The starting design is a 90-residue minibinder that lays its first and third helices against its target, a secreted protein or one domain of it.

Target: MWWLAVAMLEPVADEAPEDLVRHIVRTTGIPPAVAARVVSDVMGYFVETAEEYVLRRHGELQAQGVPNARIWPRLRDELDVRPVAAPPLSERQLRRIVYG

Starting design: SGLSEEELRRLAREELRERAEGFIRVMEKAEPESERLRELKEEALRLSRRGLRKVEEGDLEGARKDLEAALRKMVLYTIKSMVDRARRAQ

The two are predicted to dock like this:
């Protein structure tokens, strides 16, 4: 069944697993509501796809005033260290993800 | 109609491989500051490498289970590291 890969891509960001949240609360003592938010955010970091990262990160850099010519090589460098080992993406492919 | 079962399996295999390799890359760079963090790092790496081996062997369901377990260890590592650092800063 192919949904295995889709399950790894499906957003867990909407709802953190309750058993993981409860374990974090038990072992760290942070408040349950905070633990739920942090678990969701950290899981999102590890499961965010290359395309999702490029879209989000380009928007952040553009809002900071970084010109596109400098954004593309920076995105390629950042993707090299993300948890998802994407194939090398060219500037044209990055531009296509952002602008279509 | 959608993609064939064979094509969907091929895509799932590639996705699982990419996940395993990314998890390994991130966790290999982690610098644990406590014995518990070191154990979590080692467990996450063991599970990710086992999952990658299962991808190469064609056991995609087993690989998925291993990578889900690795993800849970990596999340625990990250959060515990953050809490430990916050407490030391106080």
């Amino acid at each position: 069944m192919w949904w295995l890969a889709v399950a790894m891509l499906e957003p867990v960001a909407d709802e953190a697993p309750e058993d993981l949240v409860r374990h974090i609360v038990r072992t760290t003592g942070i408040p349950p509501a905070v633990a739920a938010r942090v678990v969701s955010d950290v899981m999102g970091y590890f499961v965010e796809t290359a395309e999702e990262y490029v879209l989000r990160r380009h928007g952040e850099l553009q809002a900071q005033g970084v010109p596109n010519a400098r954004i593309w090589p920076r995105l390629r460098d950042e993707l090299d260290v993300r948890p998802v080992a994407a194939p090398p993406l060219s500037e044209r492919q990055l531009r296509r993800i952002v602008y279509g | 109609s959608g993609l064939s079962e064979e094509e969907l399996r091929r895509l799932a295999r590639e996705e699982l491989r990419e996940r395993a390799e990314g998890f390994i890359r991130v966790m290999e760079k982690a610098e644990p500051e406590s014995e518990r963090l070191r154990e979590l790092k080692e467990e996450a790496l063991r599970l990710s490498r086992r999952g990658l081996r299962k991808v190469e062997e064609g056991d995609l369901e087993g690989a998925r289970k291993d990578l889900e377990a690795a993800l849970r260890k990596m999340v625990l590592y990250t959060i515990k590291s953050m809490v430990d650092r916050a407490r030391r800063a106080q």

Helix 3 covers a largely hydrophobic surface that includes target Leu20, Ile24, Val39, Val42, Met43 and Phe46, while helix 1 holds on mainly through hydrogen bonds to the target's backbone. All structures and binding effects here are computed, not measured.

Round 1 pairs Arg19Tyr with Val83Leu. Binder Arg19 hydrogen-bonds to the backbone of target Phe46 and Val47, and binder Val83 rests on target Thr28. The pair probably impairs binding severely. No reliable pose emerges, and the two effects cannot be separated.

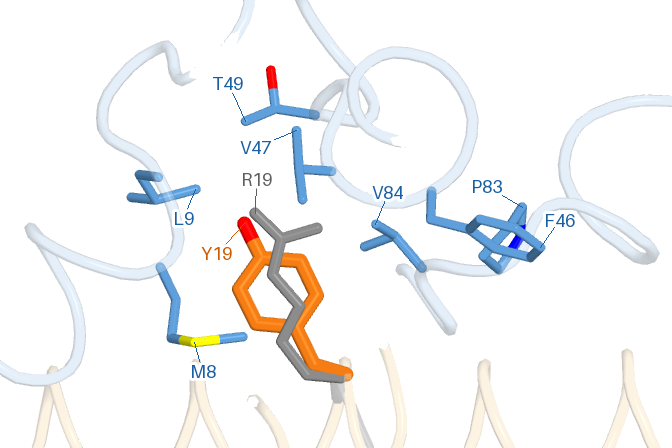
Arg19Tyr overlaid on the earlier pose near target Phe46 and Val47, with the old side chain gray, the new one orange and target residues blue. Throughout, dashed lines are the polar contacts of just the one model drawn; the text counts only contacts that most of the models share.

Round 2 tries Arg64Tyr and Val75Leu. Binder Arg64 grazes target Trp3 and Met8, while binder Val75 nestles among target Leu20, Val39, Val42 and Met43. With both included, the binder is expected to fall far short of the incumbent. Its placement is uncertain; leucine may be too large for the valine's niche.

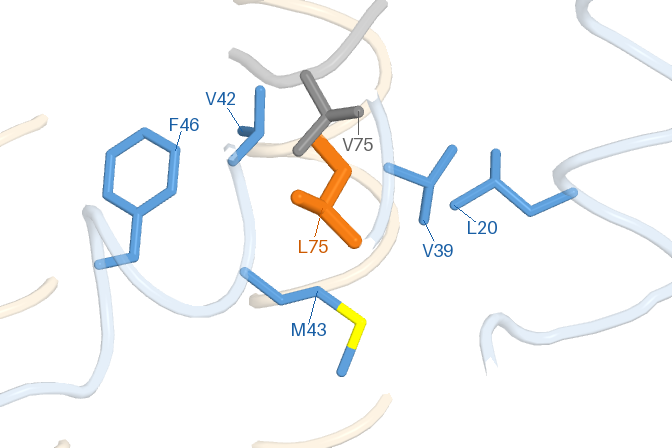
Val75Leu among target Leu20, Val39, Val42 and Met43.

Round 3 combines Leu71Met and Met74Leu. Both original residues lean on target Phe46, and the leucine also meets target Val47. For this pair, predicted binding is much lower. The variant finds no dependable pose, hinting that shape matters here as well as hydrophobicity.

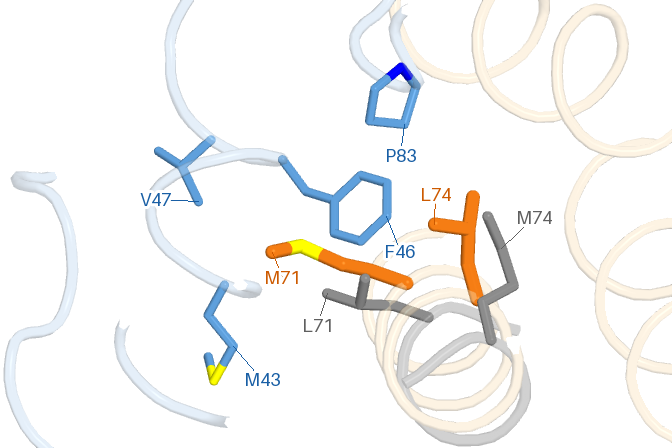
Leu71Met and Met74Leu beside target Phe46 and Val47.

Round 4 makes Lys29Phe, where the lysine just brushes target Val81. The variant's affinity probably sinks below the incumbent's. The pose becomes uncertain, which so faint an original contact does not explain.

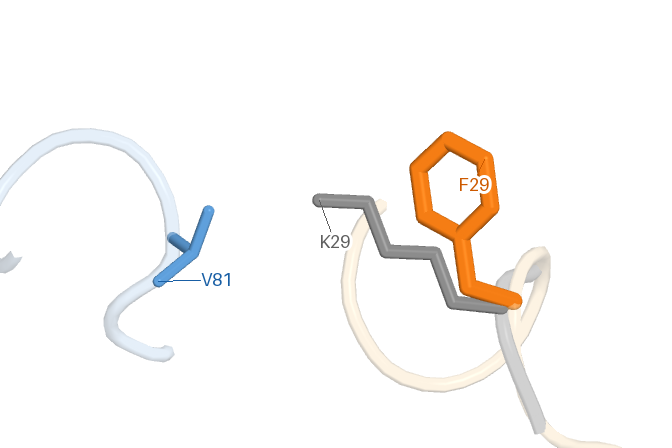
Lys29Phe overlaid on the earlier pose near target Val81.

Round 5 tests Arg19Met alone, replacing the arginine that bonds to the backbone of target Phe46 and Val47. What it produces is much weaker predicted binding. No trustworthy pose remains. Like tyrosine, methionine cannot reproduce arginine's array of hydrogen-bond donors, a likely cause.

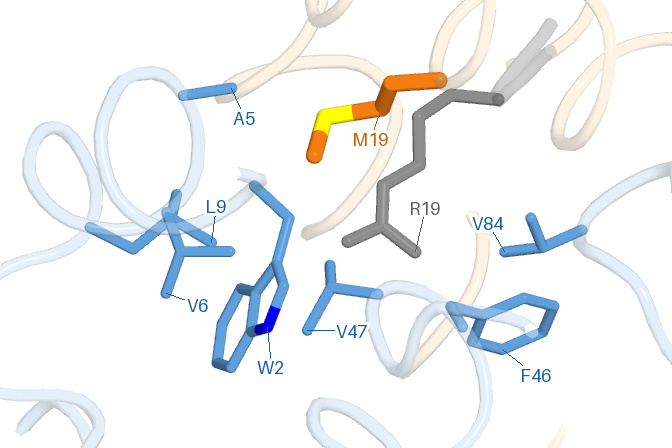
Arg19Met near target Leu9, Phe46 and Val47.

Round 6 joins Glu68Val to Leu71Phe. The glutamate has no lasting target contact, while the leucine sits against target Phe46 and Val47. Computed affinity turns out far lower. The binder cannot be placed reliably, perhaps because the ring crowds a site suited to leucine.

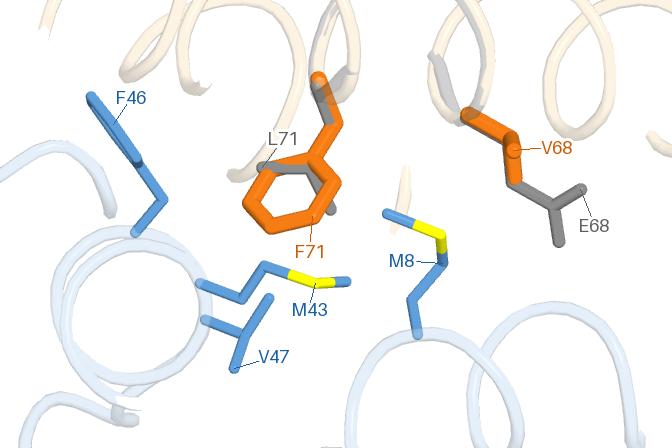
Leu71Phe and Glu68Val overlaid on the earlier pose near target Met43, Phe46 and Val47.

Round 7 brings Leu8Val and Arg87Gly. The leucine skims target Trp2, and the arginine lies against target Thr28 and hydrogen-bonds to its backbone. Together the substitutions probably impair binding. Neither new residue keeps a steady contact, and the pose shifts, plausibly from losing the hold on target Thr28.

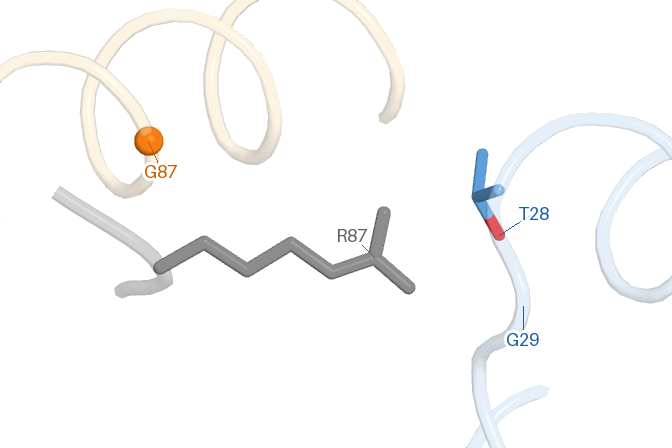
Arg87Gly beside target Thr28 and Gly29.

Round 8 applies Phe23Trp and Lys29Arg, still on the starting design. The phenylalanine shares a backbone hydrogen bond with target Pro83, and the lysine brushes target Val81. With both included, the binder is predicted to outbind the incumbent, and it takes over that role. Binder Trp23 presses on target Phe46 and hydrogen-bonds to its backbone, while binder Arg29 only grazes target Asp80 and Val81. The indole, offering both a broad face and a donor, seems the likelier contributor, though neither substitution is tested alone.

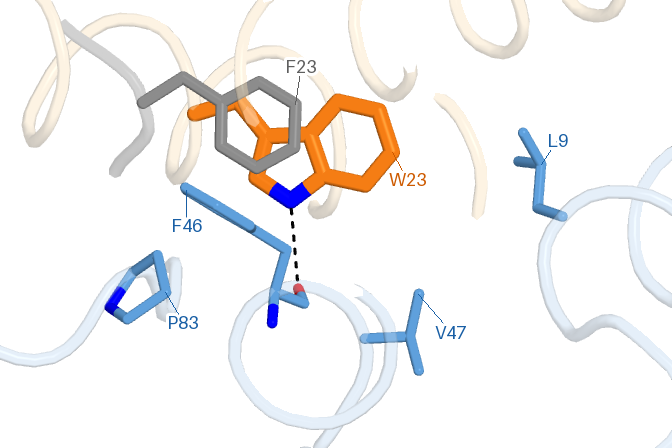
Phe23Trp near target Phe46, Val47 and Pro83.

Round 9 tries Leu71Val with Arg72Leu. Binder Leu71 touches target Phe46 and Val47; binder Arg72 meets target Pro17 and forms a salt bridge with target Asp19. For this pair, modelled binding is lower. The pose shifts, leaving the valine on target Phe46 and the new leucine on target Met43. Reduced packing and the lost charge pair may both contribute.

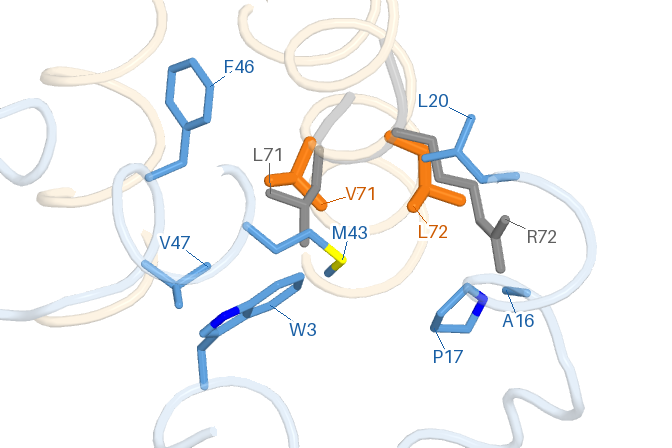
Leu71Val and Arg72Leu near target Pro17, Met43 and Phe46.

Round 10 makes Thr78Val, where the threonine rests on target Val42. The variant's affinity probably stays level with the incumbent's, and threonine is retained. The similarly sized valine touches target Val42 and Phe46, suggesting that the hydroxyl is dispensable.

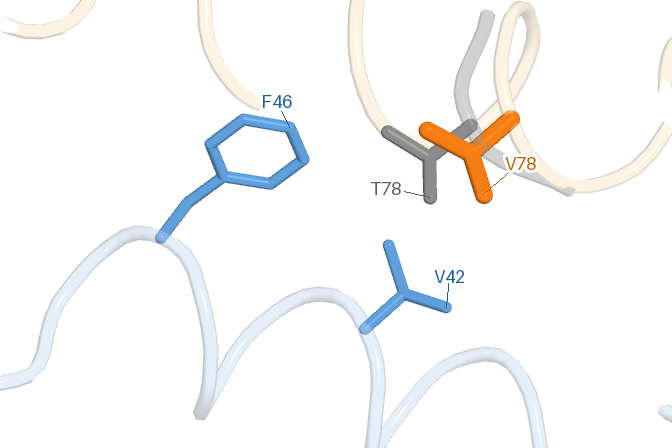
Thr78Val beside target Val42 and Phe46.

Round 11 tests Val26Tyr, where the valine lies against target Pro83. What it produces is tighter predicted binding, and the variant becomes the incumbent. Tyrosine keeps that contact, reaches target Phe46 and hydrogen-bonds to target Tyr45, so its longer, polar-tipped ring probably bridges a gap that valine cannot. Elsewhere, binder Glu18 gains contacts with target Val84 and the Ala50 backbone, and binder Trp23 settles onto target Pro83.

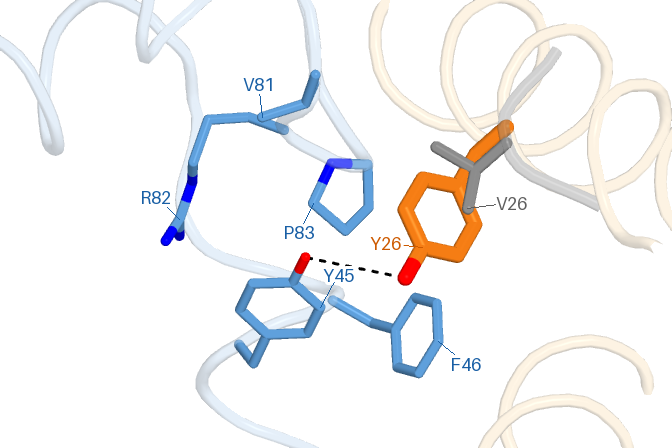
Val26Tyr among target Tyr45, Phe46 and Pro83.

Round 12 combines Leu16Tyr and Lys80Met. The leucine rests on target Met8, and the lysine skims target His23 and Thr27. Computed affinity turns out essentially unchanged, so neither is kept. The tyrosine only grazes target Met8 and Leu9, and the methionine meets target Thr28. That gain may be offset by contacts lost at binder Glu18 and Arg25.

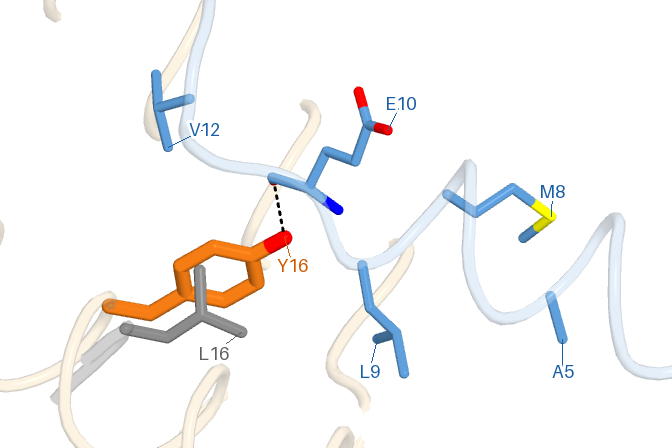
Leu16Tyr near target Met8 and Leu9.

Round 13 makes Leu71Ala, at a leucine now seated against target Met43, Phe46 and Val47. This probably impairs binding severely. Alanine makes no lasting contact, and binder Glu18 and Arg25 lose their bonds to the target backbone. A lone methyl group seems too small to fill this hydrophobic site.

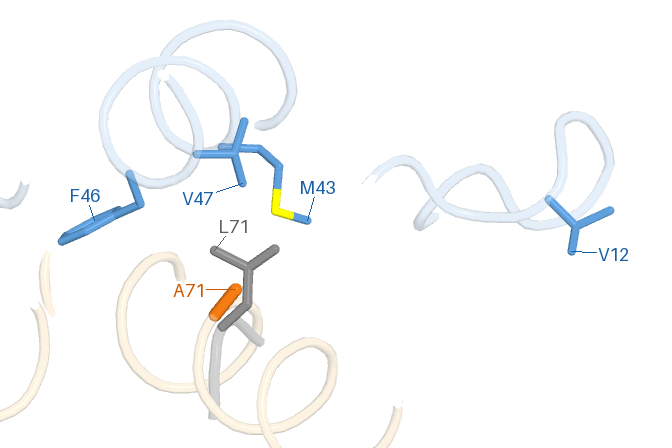
Leu71Ala facing target Met43, Phe46 and Val47.

Round 14 pairs Glu15Ile with Trp23Lys. The glutamate brushes target Thr49, while the tryptophan engages target Phe46 and Pro83. With both included, the binder is expected to trail the incumbent by a wide margin. The isoleucine finds target Met8 and the lysine forms a salt bridge with target Glu10, but binder Arg19 loses its bond to target Val47. The new contacts apparently cannot replace the indole's.

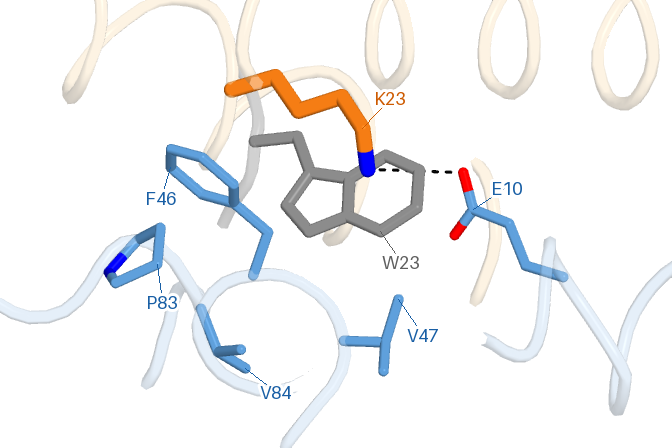
Trp23Lys near target Glu10, Phe46 and Pro83.

Round 15 tries Arg29Lys and Thr78Ser. The arginine now hydrogen-bonds to the backbone of target Asp80, and the threonine touches target Val42. For this pair, predicted binding is lower. Both replacements make only glancing contact, so shorter reach at either position could be responsible.

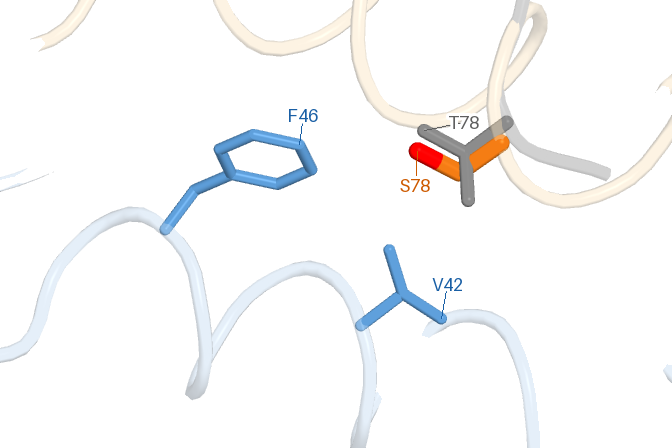
Thr78Ser beside target Val42 and Phe46.

Round 16 tests Leu8Tyr, where the leucine now leans on target Trp2. The variant's affinity probably stays level with the incumbent's, and leucine remains. Tyrosine holds no steady contact, suggesting that this position contributes little.

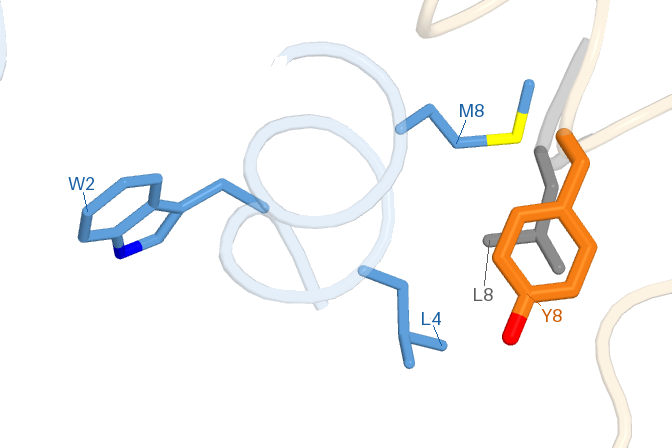
Leu8Tyr near target Trp2, Leu4 and Met8.

Round 17 makes Leu76Trp, at a leucine lying against target Leu20, His23 and Ile24. What it produces is weaker predicted binding. Tryptophan keeps target His23 and Ile24 but loses Leu20, probably because its flat ring fits less well than a branched chain.

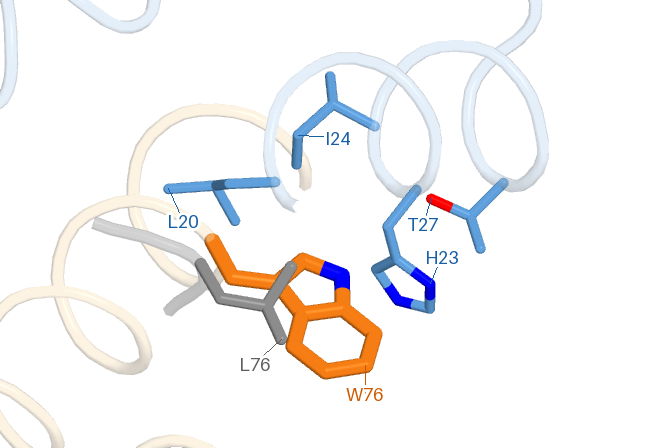
Leu76Trp beside target Leu20, His23 and Ile24.

Round 18 tests Trp23Leu, where the tryptophan covers target Phe46 and Pro83 and bonds to the former's backbone. Computed affinity turns out far lower. No reliable pose emerges, consistent with leucine lacking both the aromatic face and the donor.

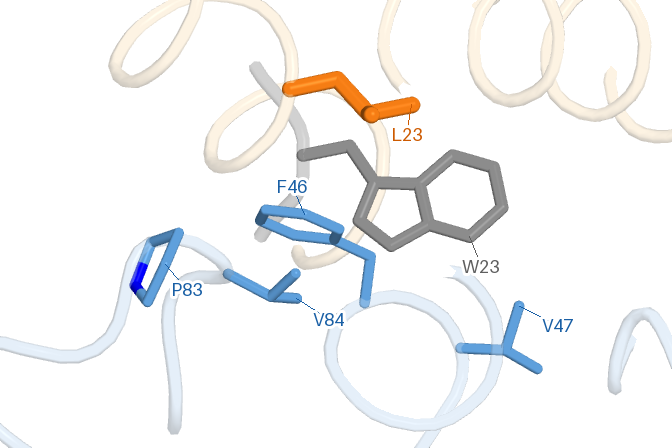
Trp23Leu near target Phe46, Val47 and Pro83.

The best design overall is the incumbent from round 11, carrying Phe23Trp, Val26Tyr and Lys29Arg. It is predicted to bind far better than the start, with a confidently modelled interface.

Final design: SGLSEEELRRLAREELRERAEGWIRYMERAEPESERLRELKEEALRLSRRGLRKVEEGDLEGARKDLEAALRKMVLYTIKSMVDRARRAQ

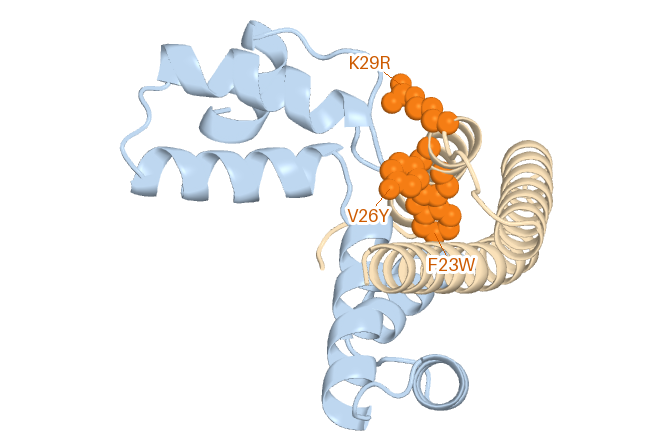
The final complex, with the target pale blue, the binder pale orange and the side chains changed by Phe23Trp, Val26Tyr and Lys29Arg as orange spheres.

The predictions favor a binder that surrounds target Phe46 and offers hydrogen bonds to the target's backbone. On binder helix 1, that means tryptophan at 23 and tyrosine at 26, aromatic residues that both pack and bond, together with arginine at 19. Arginine at 29 may help, though its effect is never isolated.

On binder helix 3, they favor leucine at 71 and 76, and accept threonine or valine at 78. Paired substitutions give more tentative support for keeping binder Arg72, Met74, Val75 and Arg87. The changes to avoid are reshaping position 71, putting a bulky ring at 76 or phenylalanine at 29, removing the aromatic ring at 23, and trading the arginine at 19 for a hydrophobic side chain.